Designing a minibinder against a putative acetyltransferase

The target is a putative acetyltransferase from Paenibacillaceae.

Target sequence: MILAYITAFEEKDYDKLVRIWYEAVRRTHYFLKEEDFEFFHQFVKGGALRTSELWVEMNAGDEVIGFMGLEGSKIATLFVDPDHFGKGVGRRFIRHAEILKGSHLQVDVNEQNEGALQFYLRCGFVPIGRSERDDSGKLYPLVHLEMNPSCG

Starting binder sequence: MEERRRLLAERLLEKIAELRRVSDSPLLRFAAKYFQKMIRTGADAEEVQENFINFLENNIDEEERERHSDIFEDIIELFKEVFDDEGEEEEEDR

A model of the two together, with the target as the first chain:
């Protein structure tokens, strides 16, 4: 990936992050009811992504092709422009998080999002728990994953 | 001026924490967490207030809004104090 790089988020790119979120979620979270998708979409449009430490990946044309939001060592968000799926963007973000926060990382994944779940398992995350509802209380089960858990 | 804005923000955060504690709604508690984070990161107070009002109107029914109306009104007024302070010069000597 000599022509792509990860850098800190800049405010001028926020609308692009919203668009990446929209397109990626449409393709990967097909299980969401329309009203629930709209609820989350309104939050994202209203600035919810800014609540985490944001990193973006830029391609050679200085276009944002993905982003990751960190809350300490927890990956709060990780989304890739669907046109750039399968090119290692997600794995580069995990490596970046390891460099910044250490190897003990956490992430919650919708159980119904099998692609993301398999992605994190391949990156070395292991399941440590499950919740029947997501953080908003909606019936979208979460799998709780950790990379390199220290002790139980 | 910075200290006053910080104190207002702390009062706002405390009132939202009260809302999180008394609410029976997981959705409201979830949203309140994000509003607190937006405040902590220095988001524009007028925009955050607009998002808060829109959230209430679109996601919390009238009866639940009335049940916690004092807290909601306090939050809305505190946002207003914050963004009015952002747009006004500090008055001399008090």
């Amino acid at each position: 990936m000599i022509l792509a790089y990860i850098t800190a988020f800049e405010e001028k790119d926020y609308d692009k992050l919203v668009r990446i979120w929209y397109e990626a979620v449409r393709r990967t979270h097909y299980f969401l009811k329309e009203e629930d998708f709209e609820f989350f979409h309104q939050f994202v449009k209203g600035g919810a992504l800014r609540t985490s430490e944001l990193w973006v990946e830029m391609n050679a044309g200085d276009e944002v092709i993905g982003f990751m939001g960190l809350e300490g060592s927890k990956i709060a968000t990780l989304f890739v422009d669907p046109d750039h799926f399968g090119k290692g963007v997600g794995r580069r973000f995990i490596r970046h998080a390891e460099i910044l926060k250490g190897s003990h990382l956490q992430v919650d994944v919708n159980e119904q999002n099998e692609g993301a779940l398999q992605f994190y398992l391949r990156c070395g995350f292991v399941p440590i728990g499950r919740s029947e509802r997501d953080d908003s209380g909606k019936l979208y089960p979460l799998v709780h994953l950790e990379m390199n858990p220290s002790c139980g | 001026m910075e200290e006053r804005r910080r104190l207002l923000a702390e009062r706002l955060l405390e009132k939202i924490a009260e809302l999180r504690r008394v609410s029976d709604s997981p959705l409201l508690r979830f949203a309140a967490k994000y509003f607190q984070k937006m405040i902590r990161t220095g988001a524009d107070a007028e925009e955050v207030q607009e998002n808060f009002i829109n959230f209430l109107e679109n996601n919390i029914d009238e009866e639940e809004r009335e049940r916690h109306s004092d807290i909601f009104e306090d939050i809305i007024e505190l946002f207003k104090e914050v963004f009015d302070d952002e747009g006004e010069e500090e008055e001399e000597d008090r």

Every structure here is a computed model, and every effect on binding is estimated from the modelled interface rather than measured.

Variant 1. What happens when the starting binder has glutamate in place of Leu27 and arginine in place of Thr41, both in helix 2? Result: The pair is predicted to strengthen binding. The starting design cannot be placed reliably on the target. Now Glu27 rests against target Phe39 and forms a salt bridge with Lys138, while Arg41 lies on target Thr51 and hydrogen bonds to the backbone of Arg50. These polar contacts may anchor the helix at both ends, though neither mutation is tested alone. This variant becomes the current lead.

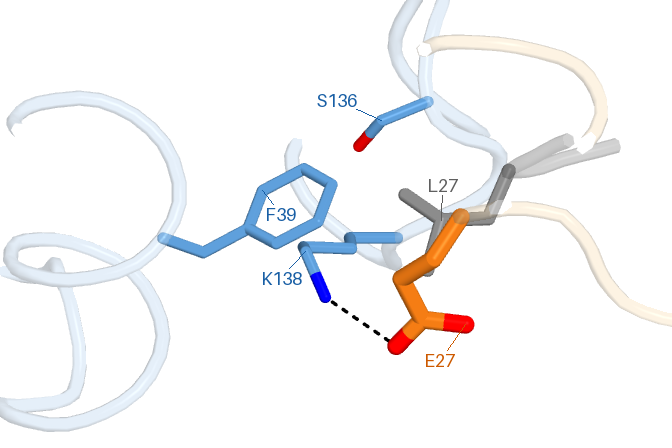
Glutamate in place of binder Leu27 near target Phe39, Ser136 and Lys138, with the old side chain gray, the new one orange and target residues blue. In every panel, a dashed line is a polar contact in that particular model; the text goes by what most predictions agree on, which may be fewer bonds.

Variant 2. How does the binder fare with tyrosine in place of Asn58, in helix 3? Result: It ranks lower than the current lead, which is kept. Tyrosine only grazes target Gln42, as asparagine does, and binder Met38 loses its contact with target Thr51. The larger ring appears to add nothing locally while unsettling packing elsewhere.

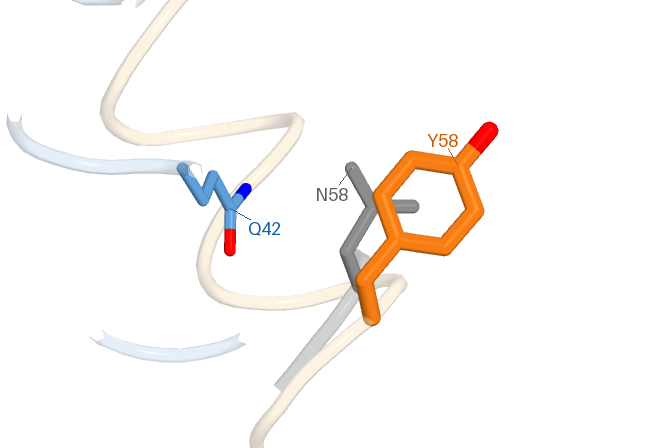
Tyrosine in place of binder Asn58, beside target Gln42.

Variant 3. What follows from aspartate in place of Ala31 and arginine in place of Lys37, in binder helix 2? Result: Affinity is expected to fall sharply, so neither is kept. In the current lead, Ala31 sits against target Phe43, and Lys37 touches target Thr51 and pairs with Glu71. The variant has no dependable binding mode. Since arginine preserves the positive charge, a carboxylate facing an aromatic ring seems the likelier problem, but the effects cannot be separated.

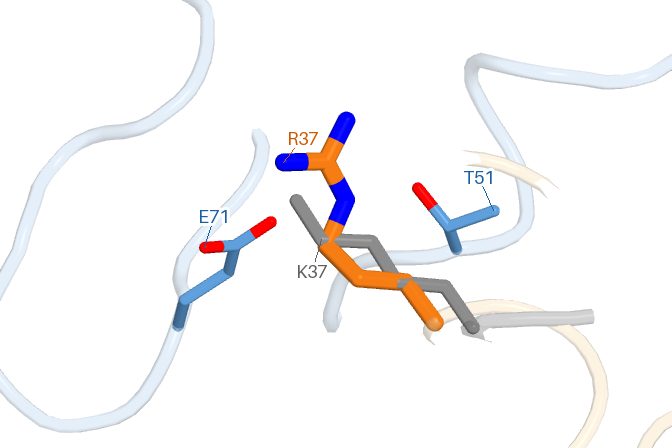
Arginine in place of binder Lys37 near target Thr51 and Glu71, with the variant overlaid on the earlier design's pose.

Variant 4. What if the binder has asparagine in place of Lys37 in helix 2 and tyrosine in place of Asn59 in helix 3? Result: The combination is predicted to be very damaging and is set aside. Its position on the target is uncertain. Neutral asparagine cannot reproduce the salt bridge to target Glu71, and bulky tyrosine may not preserve the hydrogen bond that Asn59 makes with target Gln42. Either loss could contribute.

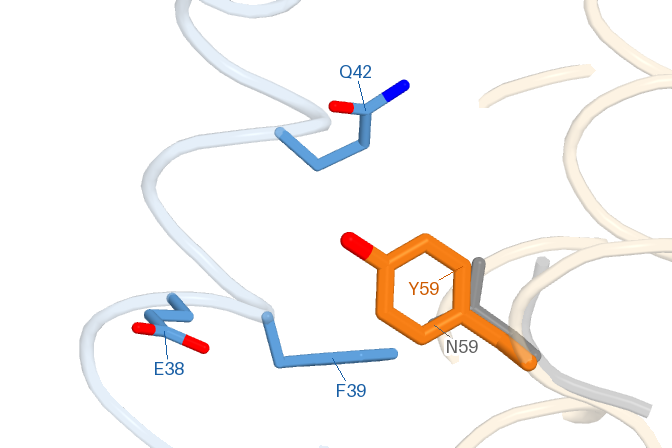
Tyrosine in place of binder Asn59, with target Glu38, Phe39 and Gln42.

Variant 5. What is the effect of aspartate in place of Phe30 and asparagine in place of Ala31, in binder helix 2? Result: The variant ranks far lower, and the current lead stands. Binder Phe30 normally nestles among target Phe39, Phe40, Phe43, Asp135 and Ser136, with Ala31 also against Phe43. With both mutated, no convincing complex emerges. Polar side chains probably cover this aromatic patch poorly, and the new aspartate might also repel target Asp135.

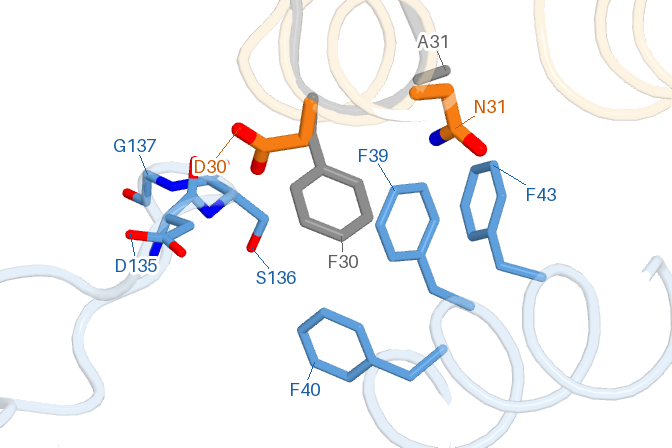
Aspartate and asparagine in place of binder Phe30 and Ala31, overlaid on the earlier design's pose near target Phe39, Phe40, Phe43 and Asp135.

Variant 6. How does the binder respond to glutamine in place of Met38 in helix 2, with leucine in place of Glu47 and lysine in place of Phe55 in helix 3? Result: Predicted binding weakens greatly, and all three are discarded. In the current lead, Met38 covers target Gly47 and Thr51, Phe55 meets target Phe43, and Glu47 has no consistent partner. The variant cannot be docked with confidence, plausibly because two hydrophobic contact residues become polar or charged.

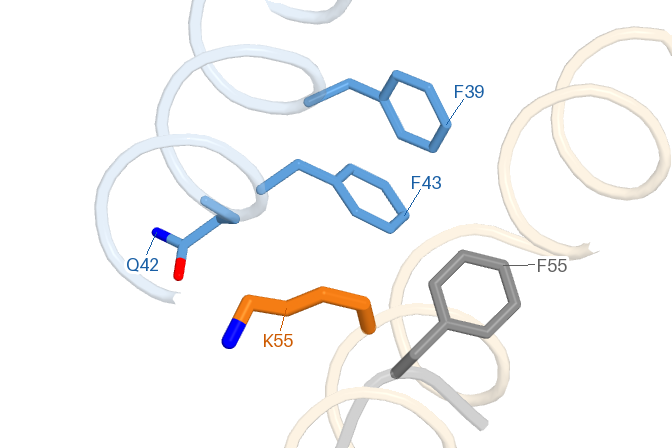
Lysine in place of binder Phe55, with target Phe39, Gln42 and Phe43.

Variant 7. What about serine in place of Glu27, alanine in place of Glu47 and glutamine in place of Asn58 in the binder? Result: These mutations are expected to reduce affinity and are not adopted. Ser27 still touches target Phe39 but cannot form the salt bridge to Lys138. Binder position 47 remains without a lasting contact, and Gln58 merely brushes target Gln42, as before. The missing charge pair is the most evident explanation, although it is not isolated.

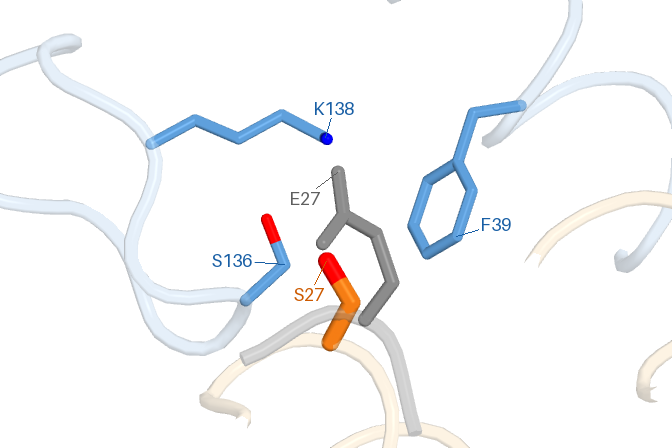
Serine in place of binder Glu27, with target Phe39, Ser136 and Lys138.

Variant 8. What happens with serine in place of Pro26 in binder helix 2, plus asparagine in place of Glu47 and phenylalanine in place of Asn51 in helix 3? Result: The set is predicted to be advantageous, and all three enter the current lead. Where proline only skims target Ser136 and Gly137, Ser26 hydrogen bonds to the Ser136 backbone. Phe51 trades asparagine's hydrogen bond to the backbone of target Gly46 for packing against Phe43 and Gly46. Binder Tyr34 also loses its bond to that backbone, and position 47 still has no stable contact. The new hydrogen bond and aromatic packing may together outweigh the losses.

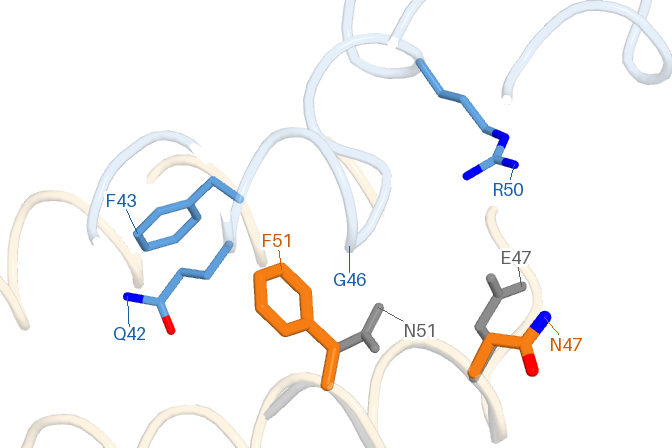
Phenylalanine and asparagine in place of binder Asn51 and Glu47, with target Gln42, Phe43, Gly46 and Arg50.

Variant 9. Where does the binder rank with tyrosine in place of Phe30 and glutamate in place of Phe55? Result: It ranks far below the current lead and is dropped. The model no longer settles on a bound arrangement. Tyrosine adds a hydroxyl where Phe30 meets the target's aromatic patch, and glutamate puts a charge where Phe55 lies against target Phe39 and Phe43. Burying either group could be costly.

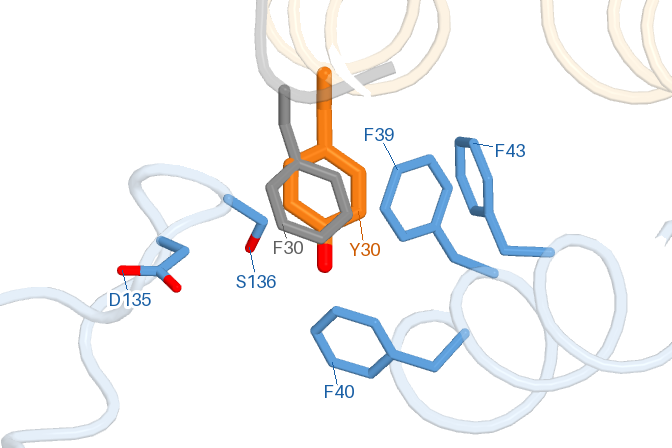
Tyrosine in place of binder Phe30, with target Phe39, Phe40, Phe43, Asp135 and Ser136.

Variant 10. What does isoleucine in place of Tyr34 do in binder helix 2? Result: This single mutation is expected to enhance affinity greatly and joins the current lead. Tyrosine contacts target Phe43, Ala48 and Thr51, whereas isoleucine contacts only Phe43. Meanwhile, binder Arg41 moves its hydrogen bond from the backbone of target Arg50 to that of Ser52. The contacts alone do not explain so large a gain, but a compact hydrophobic side chain may let the helix seat better.

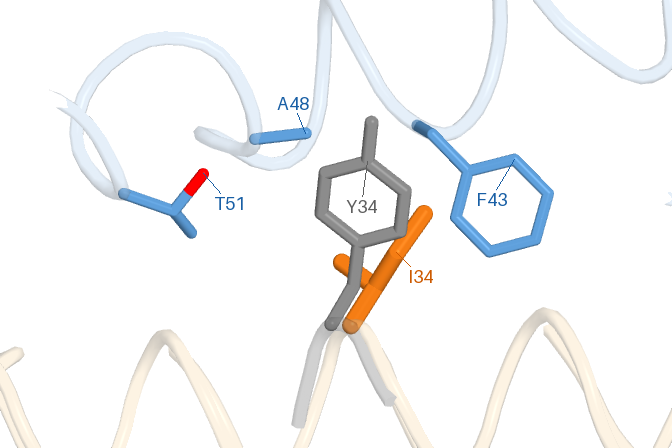
Isoleucine in place of binder Tyr34, with target Phe43, Ala48 and Thr51.

Variant 11. What if the binder carries isoleucine in place of Glu27, histidine in place of Phe30 and threonine in place of Met38? Result: Binding is predicted to be much weaker, so the current lead is unchanged. No trustworthy placement is found. Isoleucine cannot pair with target Lys138, histidine offers the aromatic patch a more polar ring, and threonine lacks methionine's reach across target Gly47, Ala48 and Thr51. Any of these might be responsible.

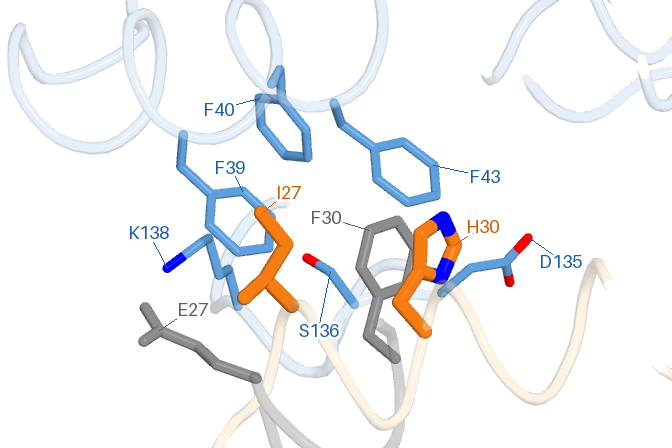
Histidine and isoleucine in place of binder Phe30 and Glu27, with target Phe39, Phe40, Phe43 and Lys138.

Variant 12. How does the binder fare with tyrosine in place of Ile34, tyrosine in place of Met38 and lysine in place of Arg41? Result: It ranks far lower and is not carried forward. Tyr34 adds contacts with target Gly47, Ala48 and Thr51, while Tyr38 loses Gly47 and Ala48 and keeps only Thr51. Lys41 also touches target Thr51 but lacks the hydrogen bond to Ser52. Given variant 10, the return to Tyr34 probably accounts for part of the decline, despite its wider contacts.

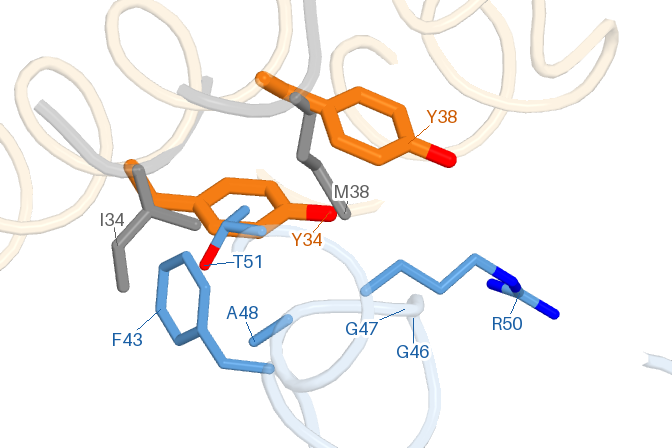
Tyrosines in place of binder Ile34 and Met38, with target Phe43, Gly47, Ala48 and Thr51.

Variant 13. What is the effect of leucine in place of binder Arg41? Result: The mutation is predicted to weaken binding, so arginine stays. Leucine still lies against target Thr51, but its side chain cannot hydrogen bond to the Ser52 backbone. Binder Phe55 also loses touch with target Gln42. A long side chain with a polar tip seems to suit this site better than a purely hydrophobic one.

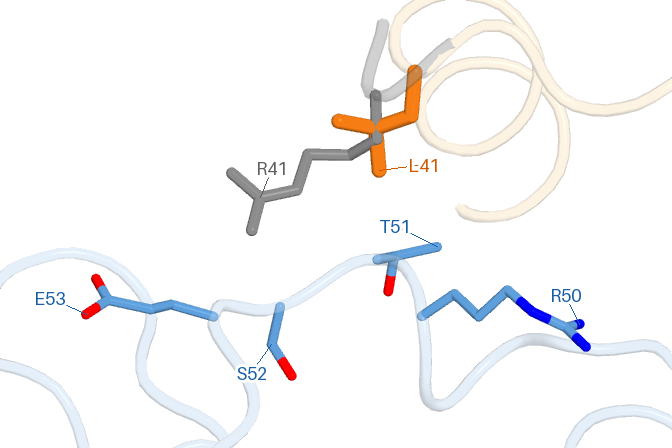
Leucine in place of binder Arg41, with target Arg50, Thr51, Ser52 and Glu53.

Variant 14. What follows from glutamine in place of Arg5 in binder helix 1 and aspartate in place of Glu57 in helix 3? Result: The pair is predicted to be tolerated, ranking about level with the current lead, which is retained. Neither position consistently touches the target before or after. The hydrogen bond from binder Arg41 to target Ser52 disappears without evident cost, suggesting that this bond alone does not explain arginine's advantage over leucine.

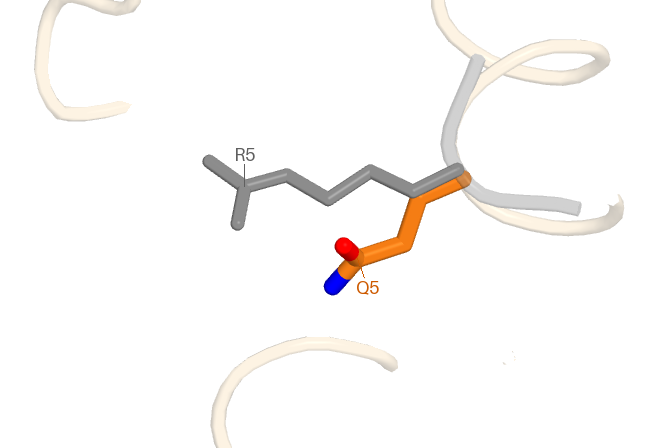
Glutamine in place of binder Arg5, with no target residue near enough to be drawn.

Variant 15. What about alanine in place of Ser26 and lysine in place of Ile34 in the binder? Result: A large drop in affinity is expected, and neither is kept. Ala26 loses the hydrogen bond to target Ser136, leaving only glancing contact with that loop. Lys34 still meets target Phe43 but brings a charge to a hydrophobic surface, which is probably unfavorable. Elsewhere, binder Glu27 comes near the like-charged target Asp36, Arg41 loses its bond to target Ser52, and Phe55 parts from target Gln42, hinting at a broader shift.

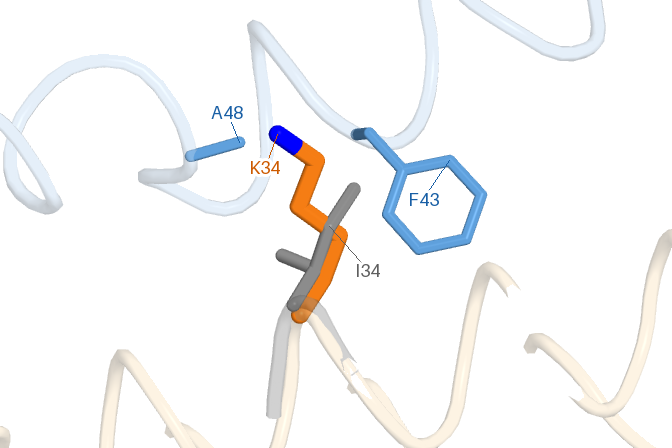
Lysine in place of binder Ile34, with target Phe43 and Ala48.

Variant 16. How does the binder respond to methionine in place of Phe30, isoleucine in place of Ala31 and serine in place of Arg41? Result: The set is predicted to be severely damaging, and the current lead holds. The variant's binding mode is unresolved. Methionine lacks a flat ring for the aromatic patch, isoleucine may crowd target Phe43, and serine is probably too short to replace arginine at target Thr51 and Ser52. Their separate shares are unknown.

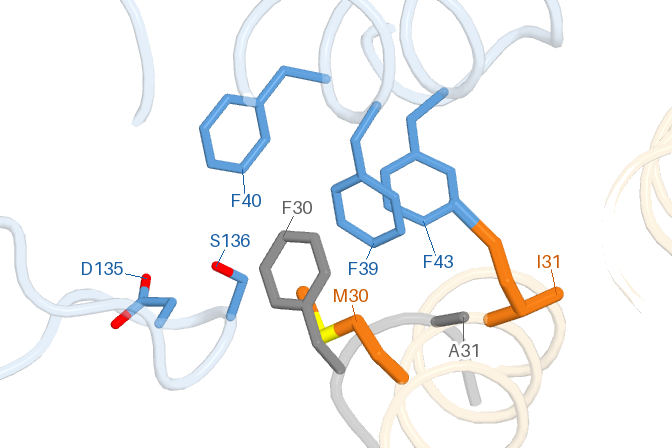
Methionine and isoleucine in place of binder Phe30 and Ala31, with target Phe39, Phe40 and Phe43.

Variant 17. What happens with leucine in place of Phe30 and alanine in place of Arg41 in the binder? Result: Modelled binding weakens substantially, and both are discarded. Leu30 keeps target Asp135 and Ser136 but loses Phe39, Phe40 and Phe43, suggesting that it cannot span the site as phenylalanine does. Ala41 gives up target Thr51 and Ser52 and scarcely reaches Arg50, and binder Phe55 loses target Gln42. Both mutations plausibly contribute.

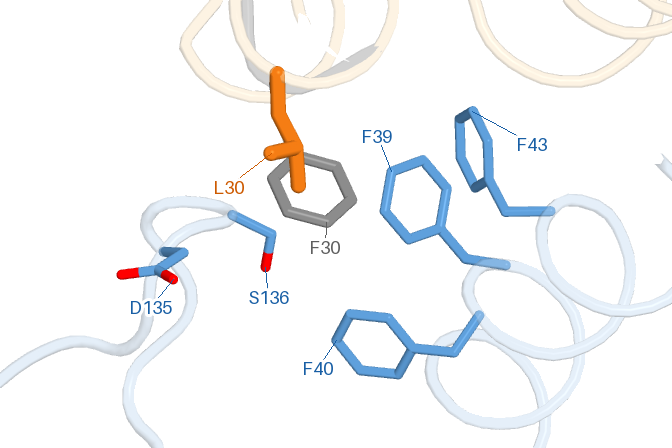
Leucine in place of binder Phe30, with target Phe39, Phe40, Phe43, Asp135 and Ser136.

Variant 18. Where does the binder rank with isoleucine in place of Phe30 and tryptophan in place of Ile34? Result: It ranks far lower than the current lead and is set aside. No reliable complex is obtained. Isoleucine may underfill the space among the target's phenylalanines, while tryptophan may be too bulky beside target Phe43, consistent with the preference for isoleucine over tyrosine at binder position 34.

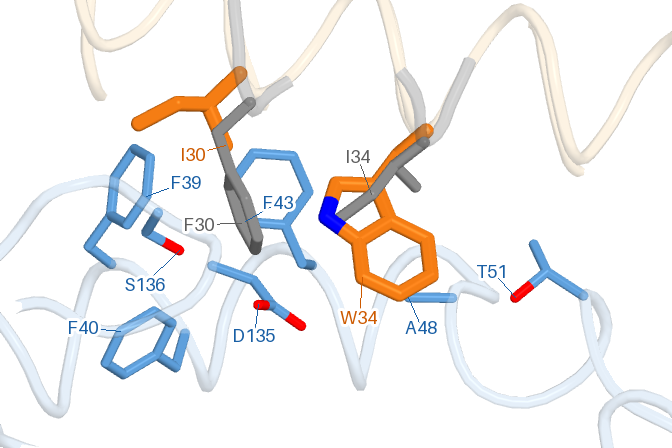
Isoleucine and tryptophan in place of binder Phe30 and Ile34, with target Phe39, Phe40, Phe43, Ala48 and Thr51.

The best design overall is variant 10, which ranks far above the start and has a confidently predicted interface. Its mutations give the binder Ser26, Glu27, Ile34, Arg41, Asn47 and Phe51.

Final binder sequence: MEERRRLLAERLLEKIAELRRVSDSSELRFAAKIFQKMIRRGADAENVQEFFINFLENNIDEEERERHSDIFEDIIELFKEVFDDEGEEEEEDR

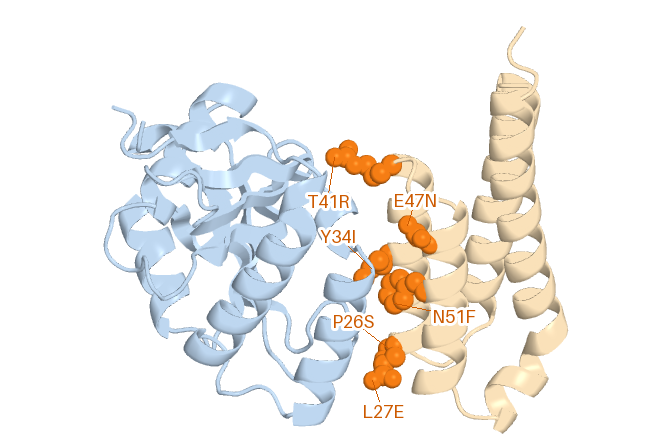
The whole final complex, with the target pale blue, the binder pale orange and side chains that differ from the start as orange spheres.

The predictions favor a binder whose helices 2 and 3 cover target Phe39, Phe40 and Phe43 with a closely fitting hydrophobic face. That means phenylalanine at binder position 30, a small alanine at 31, a compact isoleucine at 34 and phenylalanines at 51 and 55, with a flexible methionine at 38 spanning target Gly47, Ala48 and Thr51. Polar contacts surround this core: binder Ser26 bonds to the backbone of target Ser136, Glu27 pairs with target Lys138, Lys37 pairs with target Glu71, Arg41 reaches target Thr51 and Ser52, and Asn59 bonds to target Gln42. Of these preferences, only Ile34 and Arg41 are supported by single mutations; the rest are inferred from contacts and combined changes.

The predictions disfavor charged or polar groups on the hydrophobic face, large rings at binder position 34, tyrosine at 58, and removal of Arg41 or either salt bridge. Every variant that replaces binder Phe30 ranks far lower, though always alongside other mutations. Above all, they favor side chains that fit their site, even when a larger one would touch more of the target.